The target was a DUF2849 domain-containing protein from Alphaproteobacteria, possibly a single domain of it. Its site combined a helical face bearing exposed aliphatic side chains with a neighbouring patch of strands and loops.

Target sequence: MKTITANRLVDGDVVWLGHNGEWVEFVEAAWILNTDEDMTSALDFAKAGEDKQYVLGTYAIDLELKDGHLQPKSLKERIRAQGPTTRLDLGKQAERHLRSA

Starting minibinder, 92 residues: SKDKVEKVKKLKPRDFKFDHLDMIVNAPDDQLEKTARLVREYAEERVKNFEKMIKIAEDDGDEERVKSAKEFKKTAEKSLKVYKKAEEILKQ

The predicted pose of the binder on its target:
């Protein structure tokens, strides 16, 4: 399982490519690229995002399901997925809590 | 390495509620040094990314984005200092 990740230009936050070419703030909402056709489409969206200066540094990463939750397979990408954001007092874990409350 | 974990916990800045120090201190004992190294490496990447964002904003002539990106870089540099120290403690 794969997806595309990047950094959002406006604030440097980590984002992932979601369905319909949108950029999502939590890896759990990432588009799972299962086929070569999926990957080709995703790379086109990634290029569009870079051309618009919405994101920089797009690249593919591996995903896994752990206990029913979608997460990056590598520790490096899990560290990246947990923050921090531009909010010094909030990481993505804290943002998830606030959004779910 | 229990004493080392206690020292790393004390590095947490007062103004952070959640950060990568929690990922380090909660890692299995045999992964503490690896996790600290990867957190430090990521903190270095963050500083470099904000440097790129500053340059892009400067080239665009966007003074507000330059200001914001410089503040983000300053924050990332503070975090990098903390994570460098955490890594050094765990390597001792």
């Amino acid at each position: 399982m794969k997806t595309i990740t990047a950094n959002r230009l406006v604030d440097g936050d980590v984002v992932w490519l979601g369905h319909n070419g949108e950029w999502v703030e939590f890896v759990e909402a990432a588009w799972i690229l299962n086929t070569d056709e999926d990957m080709t489409s995703a790379l086109d969206f990634a290029k569009a995002g870079e051309d618009k200066q919405y994101v920089l540094g797009t690249y593919a990463i591996d995903l896994e399901l752990k206990d029913g939750h979608l997460q990056p397979k590598s520790l490096k990408e899990r560290i990246r997925a947990q923050g921090p954001t531009t909010r010094l007092d909030l990481g993505k874990q804290a943002e998830r809590h606030l959004r779910s409350a | 390495s229990k004493d080392k974990v206690e020292k790393v916990k004390k590095l947490k800045p007062r103004d952070f509620k959640f950060d990568h120090l929690d990922m380090i201190v909660n890692a299995p004992d045999d992964q503490l040094e690896k996790t600290a190294r990867l957190v430090r490496e990521y903190a270095e990447e963050r500083v470099k990314n904000f440097e790129k964002m500053i340059k892009i904003a400067e080239d665009d002539g966007d003074e507000e984005r330059v200001k914001s990106a410089k503040e983000f870089k300053k924050t990332a540099e503070k975090s990098l200092k903390v994570y460098k120290k955490a890594e050094e403690i765990l390597k001792q």

All structures and changes in binding described here were computed, not measured.

At the outset, binder His20, Met23, Leu38, Val39 and Tyr42 gathered around Leu75 and Ile79 of the target helix, while binder Met53, Ile56 and Phe72 covered the target's Leu9 to Gly12 segment. Each round changed the best design so far, called the reference, and was judged against it.

In round 1, Leu38Ile/Glu45Gly produced looser predicted binding than the reference and was dropped. In binder helix 3, Ile38 kept the contact with target Leu75 and added Lys76 and Ile79, but Gly45 gave up a salt bridge to target Lys76. Binder His20 also lost its hydrogen bond to the backbone of target Gly83. The wider packing apparently did not offset the polar losses or glycine's poor fit in a helix.

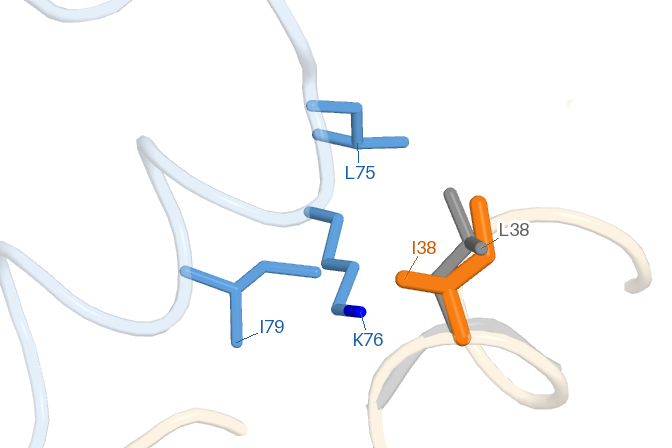
Leu38Ile beside target Leu75, Lys76 and Ile79, with the old side chain gray, the new one orange and target residues blue. The close-ups each come from a single predicted structure, whose polar contacts are dashed; the description keeps to bonds found in a majority of the models.

In round 2, Phe18Ile/His20Phe/Arg46Val was modelled as affinity-reducing and was not kept. Ile18, in a binder loop, settled against target Gln93 and His97. In helix 2, Phe20 spread across target Ile79 and Gln82 to Pro84, but its ring could not make histidine's hydrogen bonds to the target backbone. That may have mattered, although Val46 also withdrew from target Pro84.

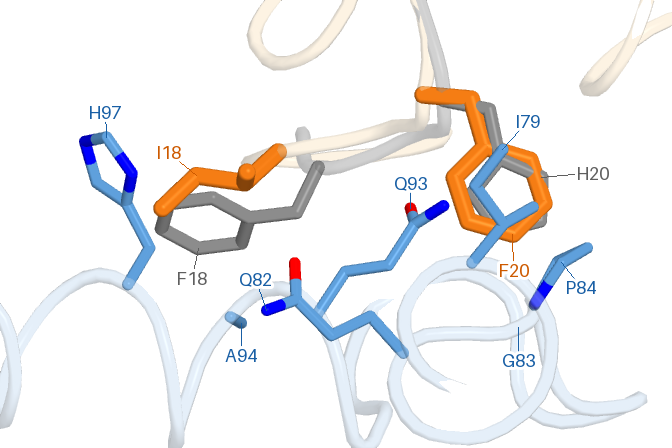
Phe18Ile and His20Phe with target Ile79, Gln82, Gly83, Pro84, Gln93 and His97.

The His20Trp/Phe72His substitution of round 3 was about neutral for predicted affinity, so the reference stood. Trp20, which has a ring NH as histidine does, retained the hydrogen bond to the backbone of target Ile79, though not to Gly83. His72, in helix 4, touched target Thr86 but no longer Asp11. This suggested that binder position 20 could accept a larger ring that offered a donor.

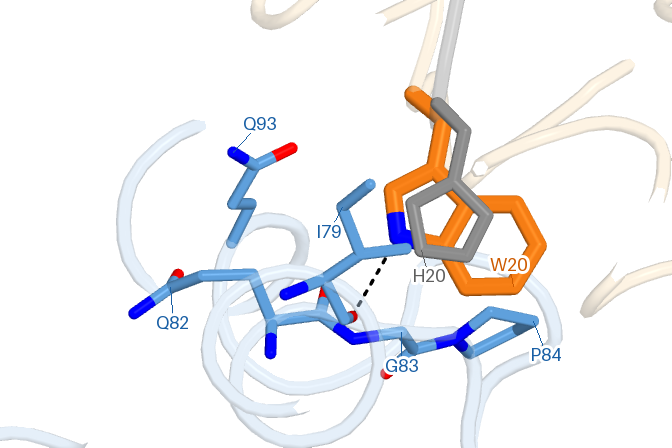
His20Trp with target Ile79, Gln82, Gly83 and Pro84.

Following Arg46Lys/Phe50Val/Ile56Leu in round 4, the binder was predicted to bind more weakly, and these helix 3 changes were discarded. Lys46 lost arginine's packing against target Pro84, and Val50 lost a faint contact with target Asp11 and Gly12, while Leu56 still met target Leu9. The binder's Glu45 salt bridge and Phe72 contact with target Asp11 also lapsed, so several small losses may have added up.

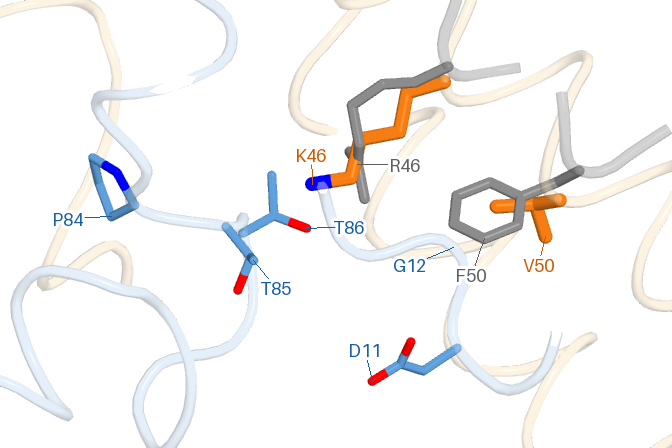
Arg46Lys and Phe50Val with target Asp11, Gly12, Pro84, Thr85 and Thr86.

In round 5, Met23His/Thr75Phe was expected to lower affinity and was set aside. His23, in helix 2, stayed against target Ile79 and formed a hydrogen bond to Gln82, while Phe75 rested on target Leu88 as threonine had. Binder Asn49 gained a hydrogen bond to target Asn7, but binder His20 lost its backbone bonds and Glu45 its salt bridge. The new polar contacts seemed a poor exchange for the old.

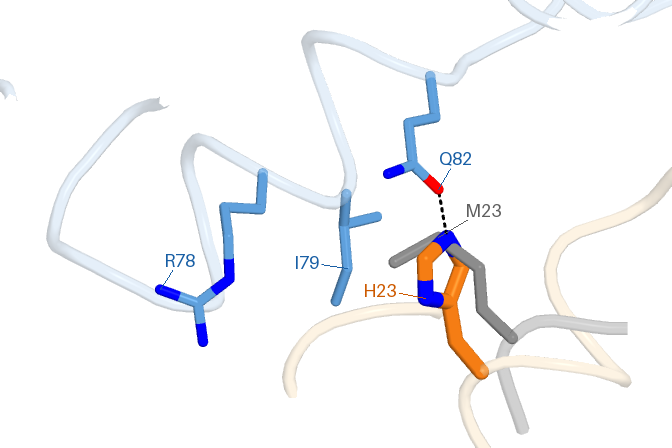
Met23His with target Arg78, Ile79 and Gln82.

In round 6, Met23Gly/Ile56Val gave far looser computed binding than the reference and was rejected. Glycine removed the side chain that had lain across target Ile79 and Gln82, and the shorter Val56 only grazed target Leu9. Thinning the hydrophobic cover on both parts of the site probably explained the size of the loss.

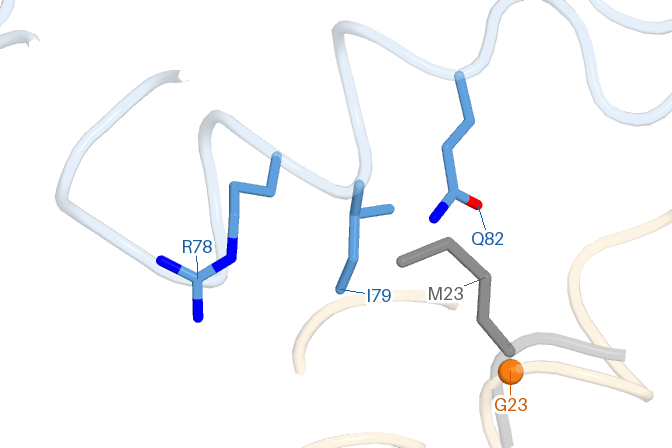
Met23Gly with target Arg78, Ile79 and Gln82.

In round 7, Val39Arg/Asn49Ala/Phe72Tyr was predicted to be strongly affinity-reducing and went no further. The binder could not be placed reliably on the target, so its new contacts were unknown. Val39 had rested against target Ile79, and a long, charged arginine in that nonpolar spot was a plausible but unproven cause.

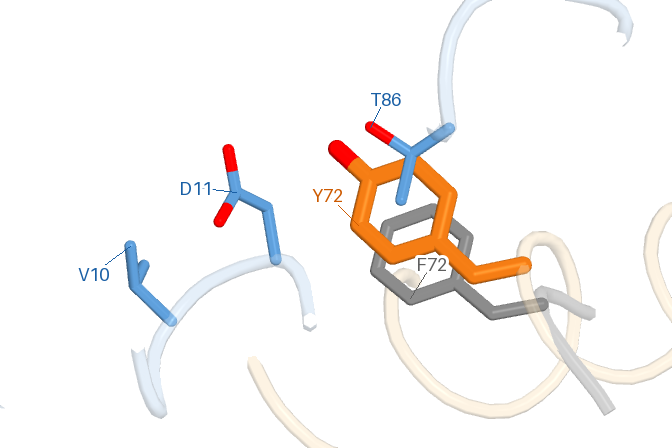
Phe72Tyr with target Val10, Asp11 and Thr86.

The Arg46Lys/Phe72Tyr substitution of round 8 left predicted affinity about level and was not adopted. Tyr72 held target Asp11 but not Thr86, Lys46 found no lasting partner, and the binder's Glu45 salt bridge disappeared. That bridge therefore looked dispensable, and the losses in rounds 4 and 7 more likely involved the other changes made there.

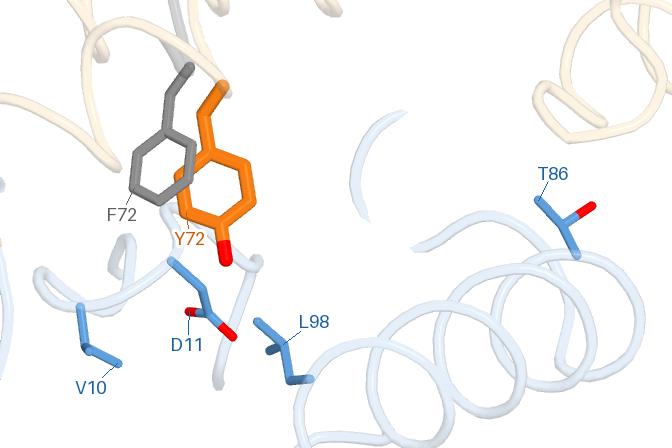
Phe72Tyr with target Val10, Asp11, Thr86 and Leu98.

Following Phe16Glu/Phe72Arg in round 9, the binder was predicted to bind more strongly and became the reference. It shifted on the target, with Arg72 lying against target Asp11 and the loop residue Glu16 just brushing target Leu90. Binder Asn49 gained a hydrogen bond to target Asn7, while binder Glu45 and Arg46 released target Lys76 and Pro84, respectively. A positive side chain near an aspartate may have helped, but no salt bridge appeared between them, and neither change was tested alone.

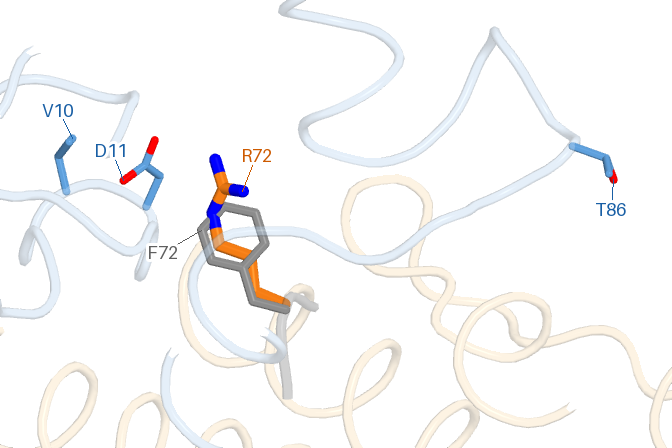
Phe72Arg with target Val10, Asp11 and Thr86.

In round 10, Glu16Leu/Leu38Met lowered affinity in silico and was not retained. Leu16 reached target Leu88, while Met38 kept target Leu75 but exchanged Ile79 for Lys76. As in round 1, replacing binder Leu38 accompanied a decline, hinting that leucine's shape suited this spot, although a second change clouded each comparison.

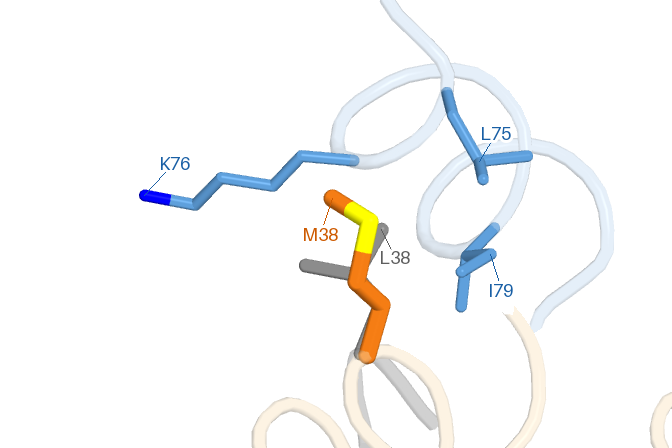
Leu38Met with target Leu75, Lys76 and Ile79.

In round 11, Met23Val/Thr35Ile/Leu38Gly produced much looser modelled binding, leaving the reference in place. Val23 fell short of target Ile79, and Gly38 surrendered leucine's packing against target Leu75 and Ile79. Ile35, in helix 3, merely skimmed that pair, as threonine had. Although binder Lys34 came onto target Leu75, the hydrophobic face of the target helix was probably left too poorly covered.

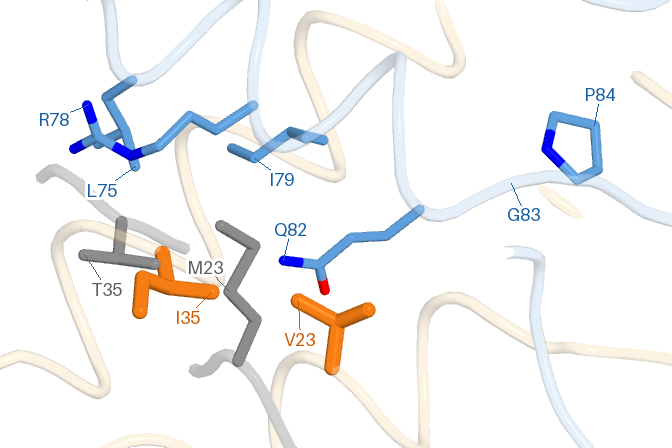
Met23Val and Thr35Ile with target Leu75, Arg78, Ile79 and Gln82.

In round 12, Met23Glu/Met53Val/Asp60Leu was computed to be sharply affinity-reducing and was dropped. Glu23 left target Ile79, Val53 made only glancing contact with target Leu9 and Leu56, and Leu60 hardly reached target Gln53. The binder moved, regaining its Glu45 salt bridge and extending its Tyr42 contacts, but losing the His20 hydrogen bond to target Ile79. Replacing two well-packed methionines with a charged and a short side chain was the likeliest cause.

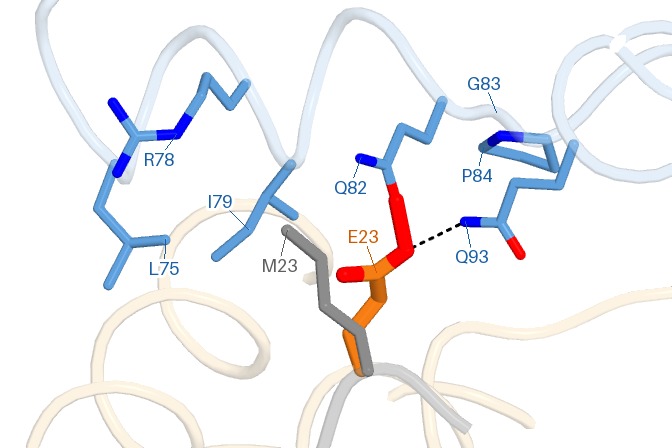
Met23Glu with target Leu75, Arg78, Ile79 and Gln82.

The Asp19Gly/Asp60Asn substitution of round 13 enhanced predicted affinity and was carried forward. Asn60, in helix 3, formed a hydrogen bond with target Gln53, which aspartate had scarcely touched. Gly19, in helix 2, lay lightly against target Gln82, and binder Arg46 returned to target Pro84. An amide can both donate and accept hydrogen bonds, which suits a glutamine partner, but removing the charge at binder position 19 may also have contributed.

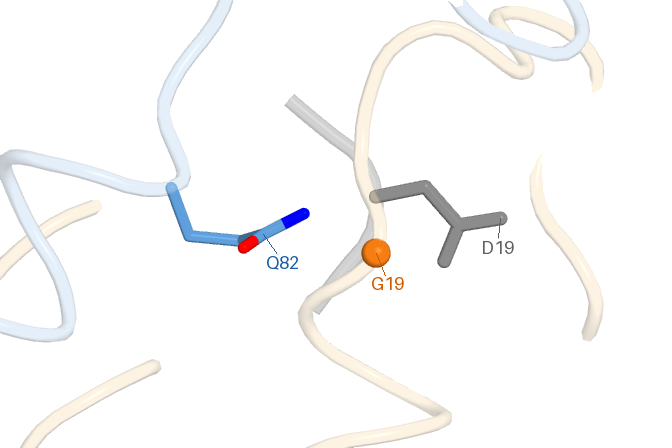
Asp19Gly near target Gln82, with the old binder laid onto the new pose.

Following Glu16Gln/Gly19Ala in round 14, the binder was expected to bind about as strongly as before, and the reference was unchanged. Gln16 and Ala19 only brushed target Leu88 and Gln82, respectively, while binder His20 added packing against target Gly83. Both changed positions seemed peripheral enough to tolerate modest variation.

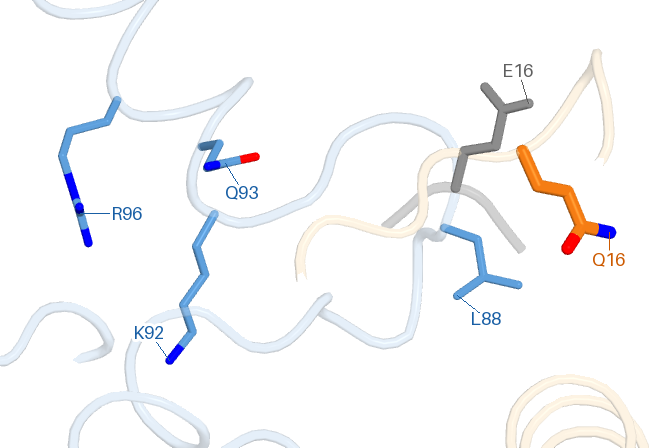
Glu16Gln with target Leu88, Lys92, Gln93 and Arg96.

In round 15, Lys12Gln/Arg14Asp/Thr35Phe was predicted to lower affinity and was discarded. Phe35 packed against target Leu75, but binder His20 lost contact with target Gln82. Binder loop positions 12 and 14 had no stable target partner before or after. The contacts did not clearly explain the decline.

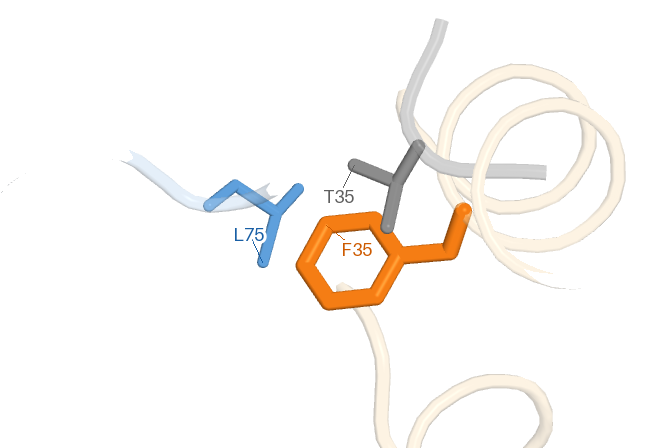
Thr35Phe with target Leu75.

In round 16, Asp30Glu/Ala43Gly/Met53Ile produced tighter predicted binding, and all three changes were kept. Glu30 and Gly43 made no persistent contact with the target. Ile53 kept target Leu9 and traded Asp11 and Gly12 for Leu56, a more uniformly nonpolar setting. Binder Phe50 took up packing against target Asp11, binder Met23 reached target Arg78, and binder Arg46 formed a hydrogen bond to the backbone of target Gly12. Isoleucine may have filled a space that valine could not, although indirect effects of the other two changes remained possible.

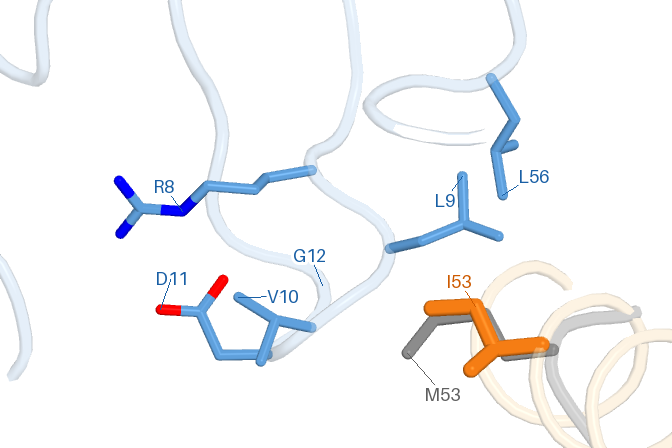
Met53Ile with target Leu9, Asp11, Gly12 and Leu56.

The round 16 design was the best overall, carrying Phe16Glu/Asp19Gly/Asp30Glu/Ala43Gly/Met53Ile/Asp60Asn/Phe72Arg. It was predicted to bind far better than the starting design, and its interface was modelled with confidence.

Final sequence: SKDKVEKVKKLKPRDEKFGHLDMIVNAPDEQLEKTARLVREYGEERVKNFEKIIKIAEDNGDEERVKSAKERKKTAEKSLKVYKKAEEILKQ

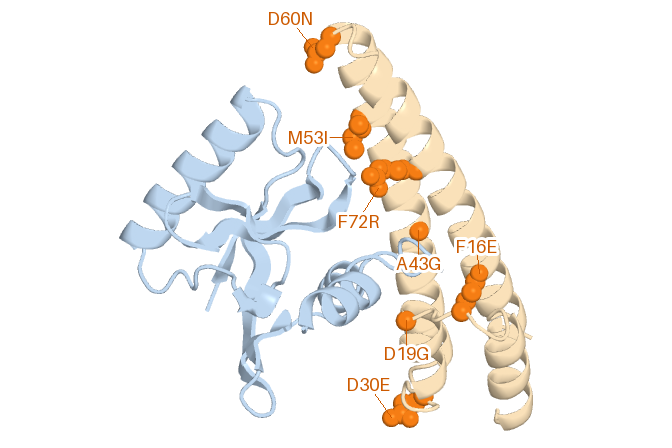
The whole final complex, with the target pale blue, the binder pale orange and side chains that differ from the start as orange spheres.

The predictions favored a binder that covered two hydrophobic patches. Around target Leu75 and Ile79, this meant a long nonpolar methionine at binder position 23 and leucine at 38, supported by Thr35, Val39 and Tyr42, with a ring at 20 able to donate a hydrogen bond to the target backbone. Around target Leu9, it meant isoleucines at binder positions 53 and 56, with binder Phe50 over the adjacent target Asp11 and Gly12.

Polar partners completed the favored interface. Binder Arg46 bonded to the backbone of target Gly12 and formed a salt bridge with Asp13, binder Asn49 and Asn60 paired with target Asn7 and Gln53, and binder Arg72 lay beside target Asp11. The salt bridge to target Lys76 appeared optional.

Because changes always came in groups, these preferences were inferences. With that limit, the predictions argued against short or polar side chains at binder position 23, loss of the donor at 20, glycine at 38, arginine at 39, and shrinking 50, 53 or 56 to valine. New packing at the rim did not rescue designs that gave up central contacts.